Designing a nanobody against a glycerophosphodiester phosphodiesterase

The target is a glycerophosphodiester phosphodiesterase from Halobacteriales.

Target sequence: MDLIAHRGFAGLSPENLPASFETAAETADAIEFDVRPCGTGDPVVFHDAVLDRLTDATGRVDATSPEELRSLSVLGTGTGVPTLDDALDAIPRSVAVEAELKHPDGVLAPETATAPDGGFVDTVVETLAATPHRVTVASFDPDLIAAVADRSRLPTALLTADGSGVDRAAELGCRRLHAPHEWLLAPDSGLIDRARDVGLDVYAWTVRRSETATALADRGVDGCIADWPDVVT

Starting nanobody, numbered sequentially rather than by an antibody scheme: QVQLVESGGGLVQAGGSLRLSCTASGRISSSNSMAWFRQAPGKEREFLATVAGAYGGTYYMDSVKGRFTISRDKGKNTVYLQMDSLKPEDTAVYYCTAVVRDLDKELYWGQGTQVTVSS

The predicted pose of the binder on its target:
Amino acid sequence: MDLIAHRGFAGLSPENLPASFETAAETADAIEFDVRPCGTGDPVVFHDAVLDRLTDATGRVDATSPEELRSLSVLGTGTGVPTLDDALDAIPRSVAVEAELKHPDGVLAPETATAPDGGFVDTVVETLAATPHRVTVASFDPDLIAAVADRSRLPTALLTADGSGVDRAAELGCRRLHAPHEWLLAPDSGLIDRARDVGLDVYAWTVRRSETATALADRGVDGCIADWPDVVT
Amino acid sequence: QVQLVESGGGLVQAGGSLRLSCTASGRISSSNSMAWFRQAPGKEREFLATVAGAYGGTYYMDSVKGRFTISRDKGKNTVYLQMDSLKPEDTAVYYCTAVVRDLDKELYWGQGTQVTVSS
């Protein structure tokens, strides 16, 4: 079962930072990080739509210049917000990359979501297609998945929020379905078998216990997204 | 912040019906998927049904299909579980859950509501 380091093992070290990726690469099969546009539309590695929780600043990421983002201190580390290139440079070529694409405002409802910016997606795809790493692009947003699929041959994964995600991921041409471990482990869920019937690999999130990882492996789940390295032995 | 509040539990005789409600607040919207789980005494939590937000549709476990119906009132940000033909083995604490996109990869849980089905 593959081990994917969620934001570079967010339970162990500061999330979404190059130093955390370097450490995670010692044990992980892949490193997962979050990608969103900054004020210029260029891709940066940052989970939230606003700066307030993770930095010494306030305001929207999509209204902040790359120069200002570089000058911030993420989680008190003195390290600024990384670019997509900074994240890739920190990860050894032997370790796979899982890039989760986010909307600029982080809003989940379609009625409030900003439409995918073609320039942002073009830049992300161009950067990820040029790197020597094995790359998968993931999102909760099927429109972002479709935009990546229209522009590239990069493998994609749908992060499902419900039981209909199997059919939606297949329709989108995804290689993987990423689902909550609670749904995958539920008695008689059938999600794993349904995903396999349509040719999808199944990855679980967010795994924090080795007992959970063992149960998932026994069900034939292909990988797990985890906050800690020692969930898989 | 994310809050889920279940209601509508209680005591009912076998063969009876109950309707559970779950009202969501905070960062949960009609585009988020919501689900029902239950936990009987001495058992693990069991997934029952989900209603999709972004992709549409409903999904049921075979154990409750045809007896339980999940539905959503988008205007009230509320999900319902209609439970018909109740059996003593349906006695459990019923939990509402949600997935919030672009937050941590987590299921968010309500406090639960007790359903007791007497023989």

All structures and binding changes here are computed predictions, not laboratory measurements.

1. The first round mutates the starting binder with N32E/A54Y, in CDR1 and CDR2. Neither original residue contacts the target consistently. The pair is computed to be favorable and becomes the reference, the design that subsequent mutations build on and are compared with. Binder E32 finds no steady partner, but Y54 lies against target D141 and P142 and hydrogen-bonds to D141 and D143. Tyrosine's longer reach probably supplies the gain, though it is not tested alone.

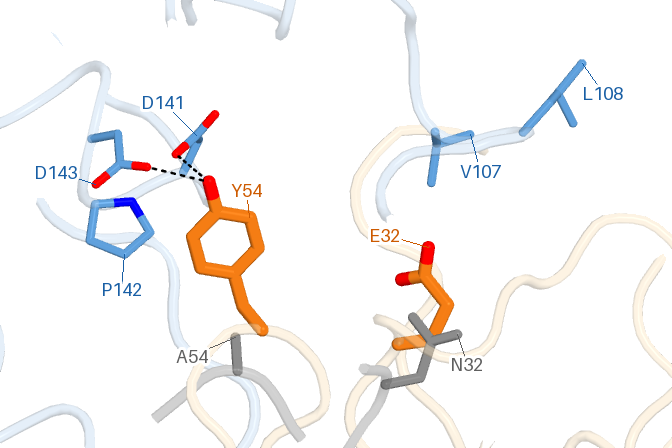
N32E/A54Y near target V107, D141, P142 and D143, with old side chains gray, new ones orange and target residues blue. Only one of the repeated predictions is pictured each time, with dashes for its possible hydrogen bonds; the text follows the consensus of the predictions, so the two can differ.

2. R27V/L107F changes a CDR1 arginine near the like-charged target R53 and a CDR3 leucine resting on target E182. The variant scores far below the reference. It has no reliable predicted placement, so crowding by the larger ring is only a guess.

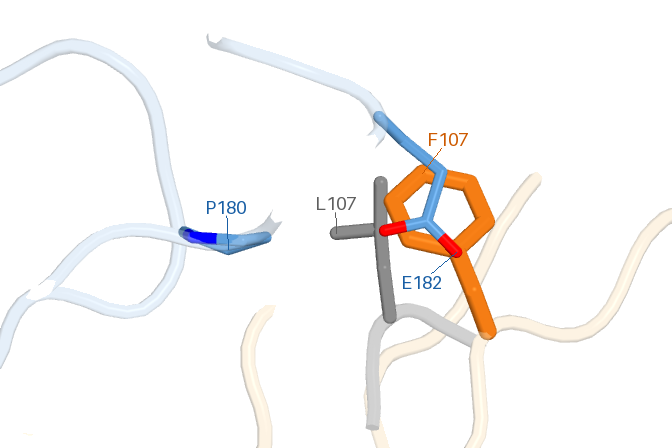
L107F beside target P180 and E182.

3. Y55D/Y59F/D102E spans CDR2 and CDR3. Y55 touches target P142 and hydrogen-bonds to D162 and S164, Y59 meets target G163 and R194, and D102 bonds to the backbone of target V107. Scoring above the reference, this design replaces it. D55 has no steady partner, F59 keeps the same neighbors, and E102 touches target V107 and L108. Binder S30 gains a hydrogen bond to target E111, but with other bonds lost, the contacts do not clearly explain the improvement.

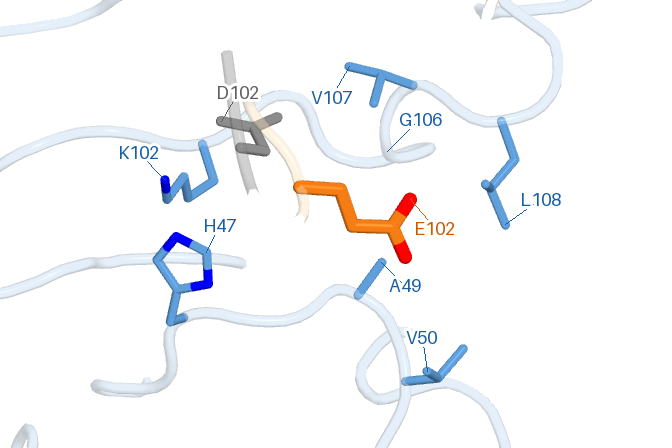
D102E near target K102, G106, V107 and L108.

4. F59Y/E102D/K105M reverses two of those mutations and replaces a CDR3 lysine that forms salt bridges with target E32 and E100. The combination is computed to be unfavorable. Y59 adds contact with target S164, and D102 touches target G106 and V107. M105 still fits against target H6, F140 and W205 but cannot pair with the acids, a likely cost alongside any from the reversions.

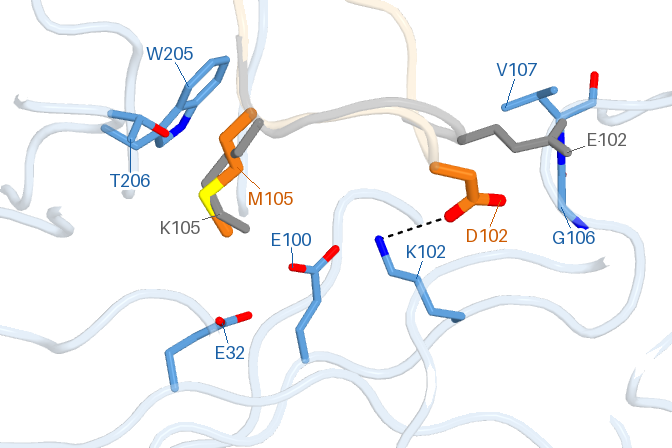
E102D/K105M among target E32, E100, V107 and W205.

5. In S33A/L107F, the CDR1 serine starts against target A161 and the leucine against target E182. The result falls far below the reference, with no dependable binding geometry. Both designs containing L107F behave this way, casting suspicion on phenylalanine without isolating it.

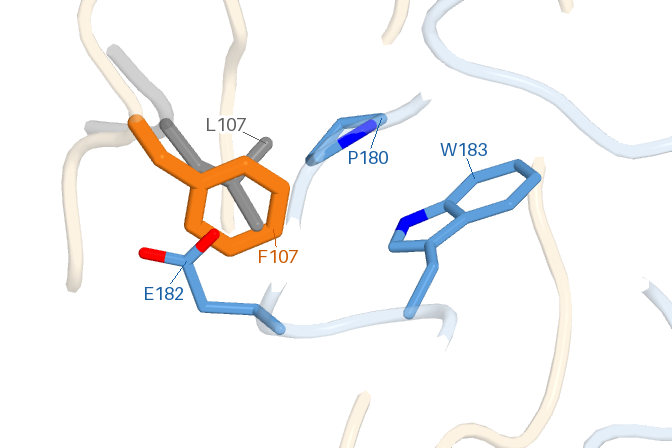
L107F with target P180, E182 and W183.

6. S33N/L103F alters that same serine and a CDR3 leucine that only grazes target R7, H47 and R53. It scores below the reference. N33 still meets target A161, and F103 makes a backbone hydrogen bond to target H47. However, binder S29 and S30 lose their contacts with target P110 and E111, suggesting that CDR1 sits less well.

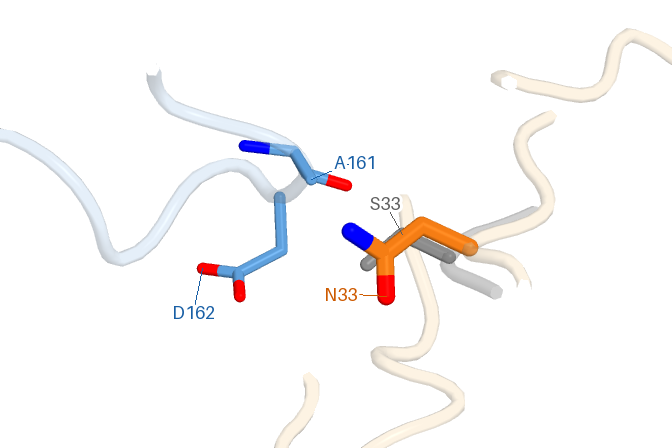
S33N beside target A161 and D162.

7. E32D/S33R/L103S revisits those two positions, along with binder E32, which brushes target V107. The set is computed to be strongly unfavorable, and the binder's placement becomes uncertain. Arginine may be too large for the space beside target A161, but the three effects cannot be separated.

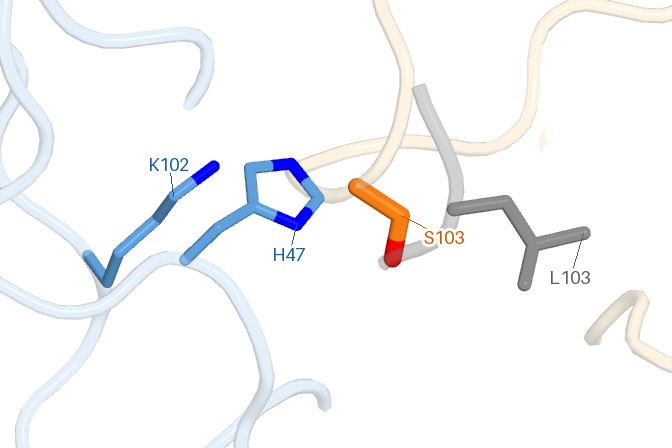
L103S near target H47 and K102.

8. S31Q/A52S changes a CDR1 serine lying on target P110 and a CDR2 alanine in marginal contact with target D162. This design scores far above the reference and takes its place. Q31 spans target A109 and P110, while S52 hydrogen-bonds to target D162 and R168. Binder T50 gains a bond to the backbone of target G163, Y54 gains one to target D143, and framework F37 meets target E182. A small hydroxyl group plausibly suits this charged patch, although Q31 may share the credit.

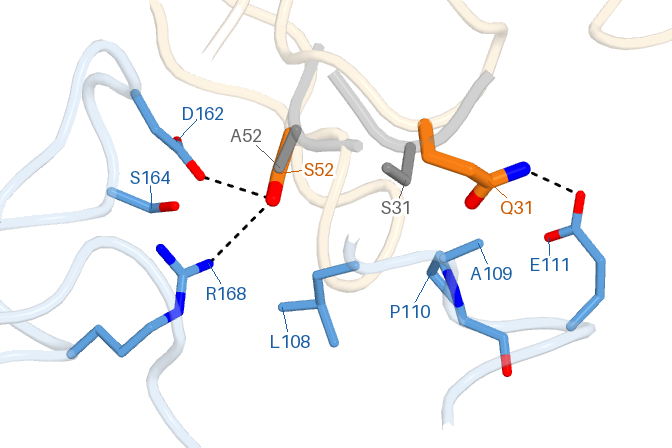
S31Q/A52S with target A109, P110, D162 and R168.

9. R101I/K105A removes two CDR3 charges. R101 leans on target F140, while K105 bridges target E32 and E100, hydrogen-bonds to H6 and lies along F140, L159 and W205. The change is computed to be highly unfavorable. I101 touches target L108 and F140, but A105 retains only target W205, and binder D104 loses its salt bridge to target R208. Emptying the lysine's acidic pocket is a likely contributor.

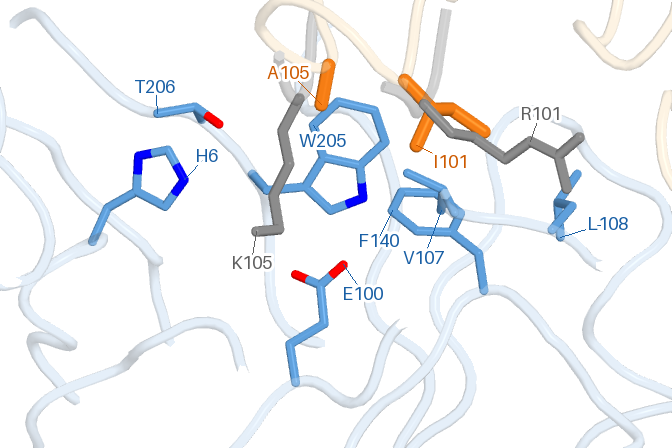
R101I/K105A among target H6, E100, L108, F140 and W205.

10. K105A/L107V shortens that lysine and the leucine now resting on target P180 and E182. The pair scores far below the reference, and no trustworthy arrangement emerges. Trimming both side chains may leave CDR3 with too little to hold it in place.

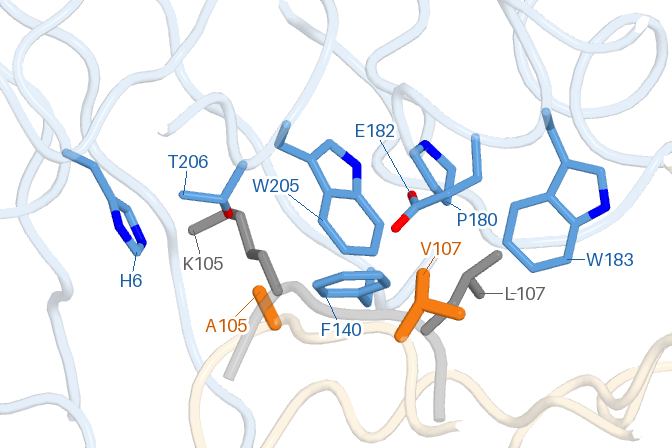
K105A/L107V near target H6, P180, E182 and W205.

11. R101I/L107V changes the residues against target F140 and target P180 and E182, leaving the lysine intact. The computed effect is strongly unfavorable. I101 touches target V107 and F140, while the new valine meets target E182 and W183. Binder T50, D104 and K105 lose polar links to target G163, R208 and H6, respectively. Either mutation could be shifting how the binder sits.

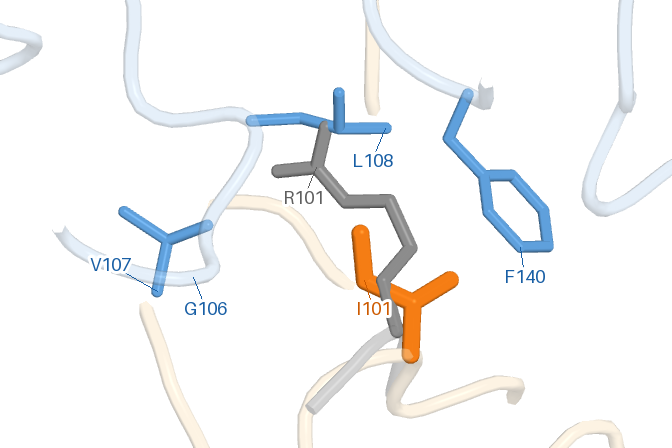
R101I beside target V107, L108 and F140.

12. S52G/Y54W replaces the CDR2 serine bonded to target D162 and R168 and the tyrosine bonded to target D143. The variant scores below the reference. G52 hardly reaches target D162, and W54 lies on target L108 and P142 without a hydrogen bond. Binder D55 also ends up near the like-charged target D162. This patch seems to reward polar pairing more than ring size.

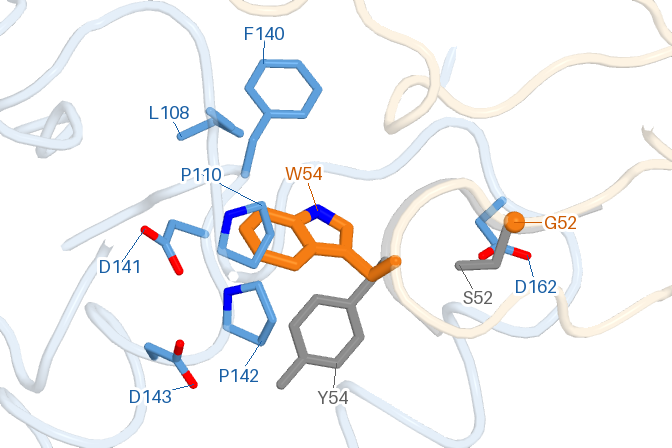
S52G/Y54W near target L108, P142, D143 and D162.

13. S33G/D104N alters the serine now against target D162 and a CDR3 aspartate that forms salt bridges with target R7 and R208. The design scores about level with the reference, which is retained. G33 makes only faint contact, while N104 hydrogen-bonds to target R7 and binder D55 to target S164. These bonds may offset the lost charge pairs.

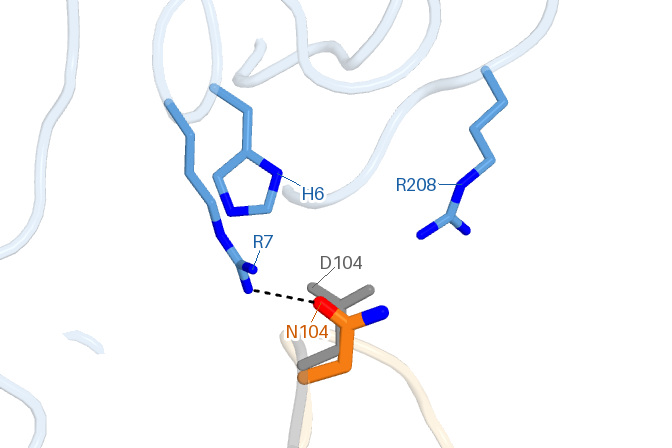
D104N with target H6, R7 and R208.

14. R27Q/K105A/L107V repeats the mutations of round 10 and also replaces binder R27, which now has no steady target partner. It lands far below the reference, again without a reliable placement. The added CDR1 mutation evidently cannot make up for the shortened CDR3 side chains.

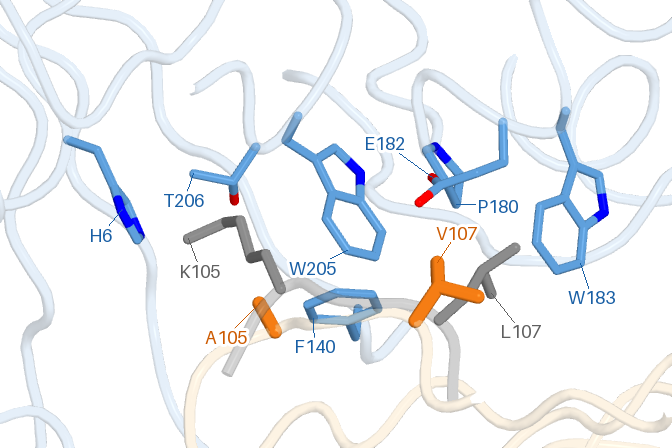
K105A/L107V among target F140, P180, E182 and W205.

15. D55Q/E106Q neutralizes acids in CDR2 and CDR3 that form salt bridges with target R168 and R208, respectively. This is computed to be very unfavorable. Q55 has no lasting contact, Q106 keeps a hydrogen bond to target R208, and binder Y54 loses contact with target R168. Charge pairing probably matters at one or both sites.

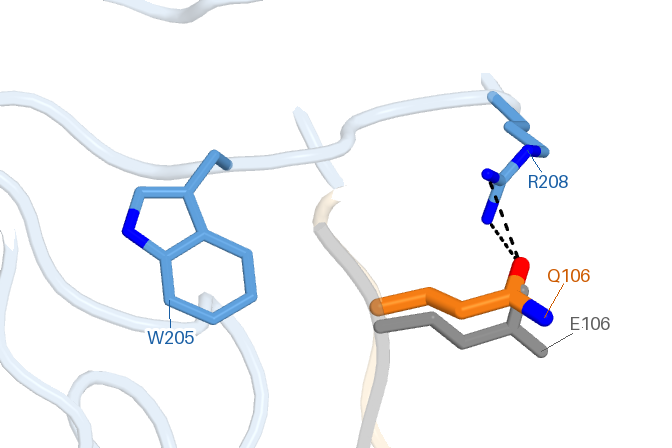
E106Q beside target W205 and R208.

16. Q31I/F59S replaces the glutamine on target A109 and P110 and the ring on target G163 and L191. The pair scores far below the reference. With the complex too uncertain to interpret, lost hydrophobic packing at binder position 59 is plausible but unproven as the cause.

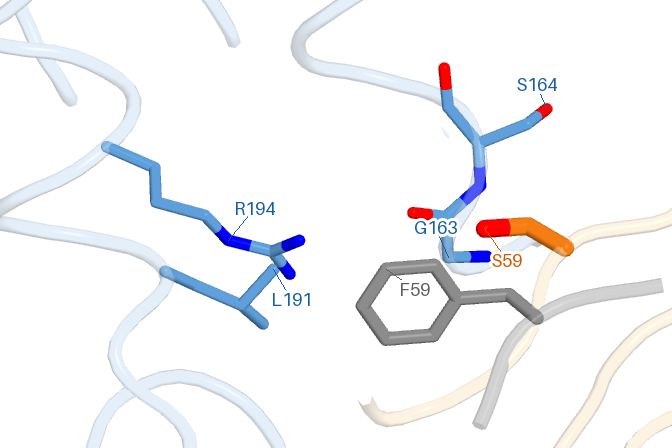
F59S near target G163, L191 and R194.

The best design overall comes from round 8. It carries S31Q/N32E/A52S/A54Y/Y55D/Y59F/D102E, scores far above the start and has a confidently predicted interface.

Final sequence: QVQLVESGGGLVQAGGSLRLSCTASGRISSQESMAWFRQAPGKEREFLATVSGYDGGTFYMDSVKGRFTISRDKGKNTVYLQMDSLKPEDTAVYYCTAVVRELDKELYWGQGTQVTVSS

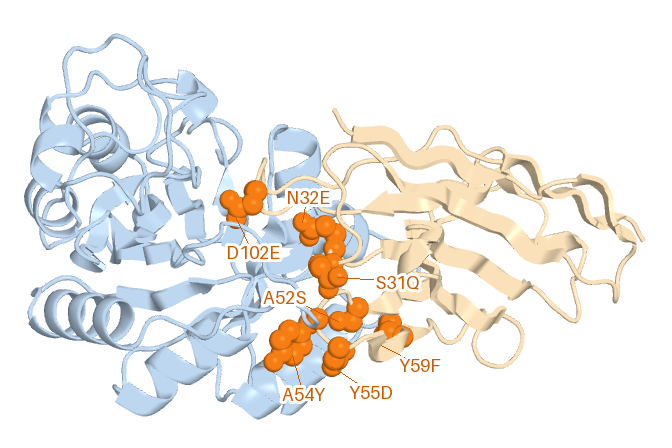
The final complex, with the target pale blue, the binder pale orange and side chains that differ from the start as orange spheres.

In CDR3, the predictions favor a long, positive side chain at 105, where lysine passes target F140 and W205 to reach target E32 and E100. They also favor keeping R101 against target F140, an acid at 106 for target R208, and leucine at 107 against target P180 and E182. The charge at binder position 104 appears more negotiable, at least alongside S33G.

In CDR2, the preferred pattern is a small hydrogen-bonding residue at 52 for target D162 and R168, tyrosine at 54 for target D143, an acid at 55 for target R168, and an aromatic ring at 59 over target G163 and L191. CDR1 contributes Q31 against target A109 and P110, while framework F37 and F47, never mutated here, cover target W183.

The predictions disfavor designs that remove the binder's charge at 105, enlarge or shrink L107, put isoleucine at 101, enlarge S33, neutralize both 55 and 106, or strip CDR2 of its hydrogen bonds or its ring at 59. Because every round combines mutations, each preference at a single position remains an inference.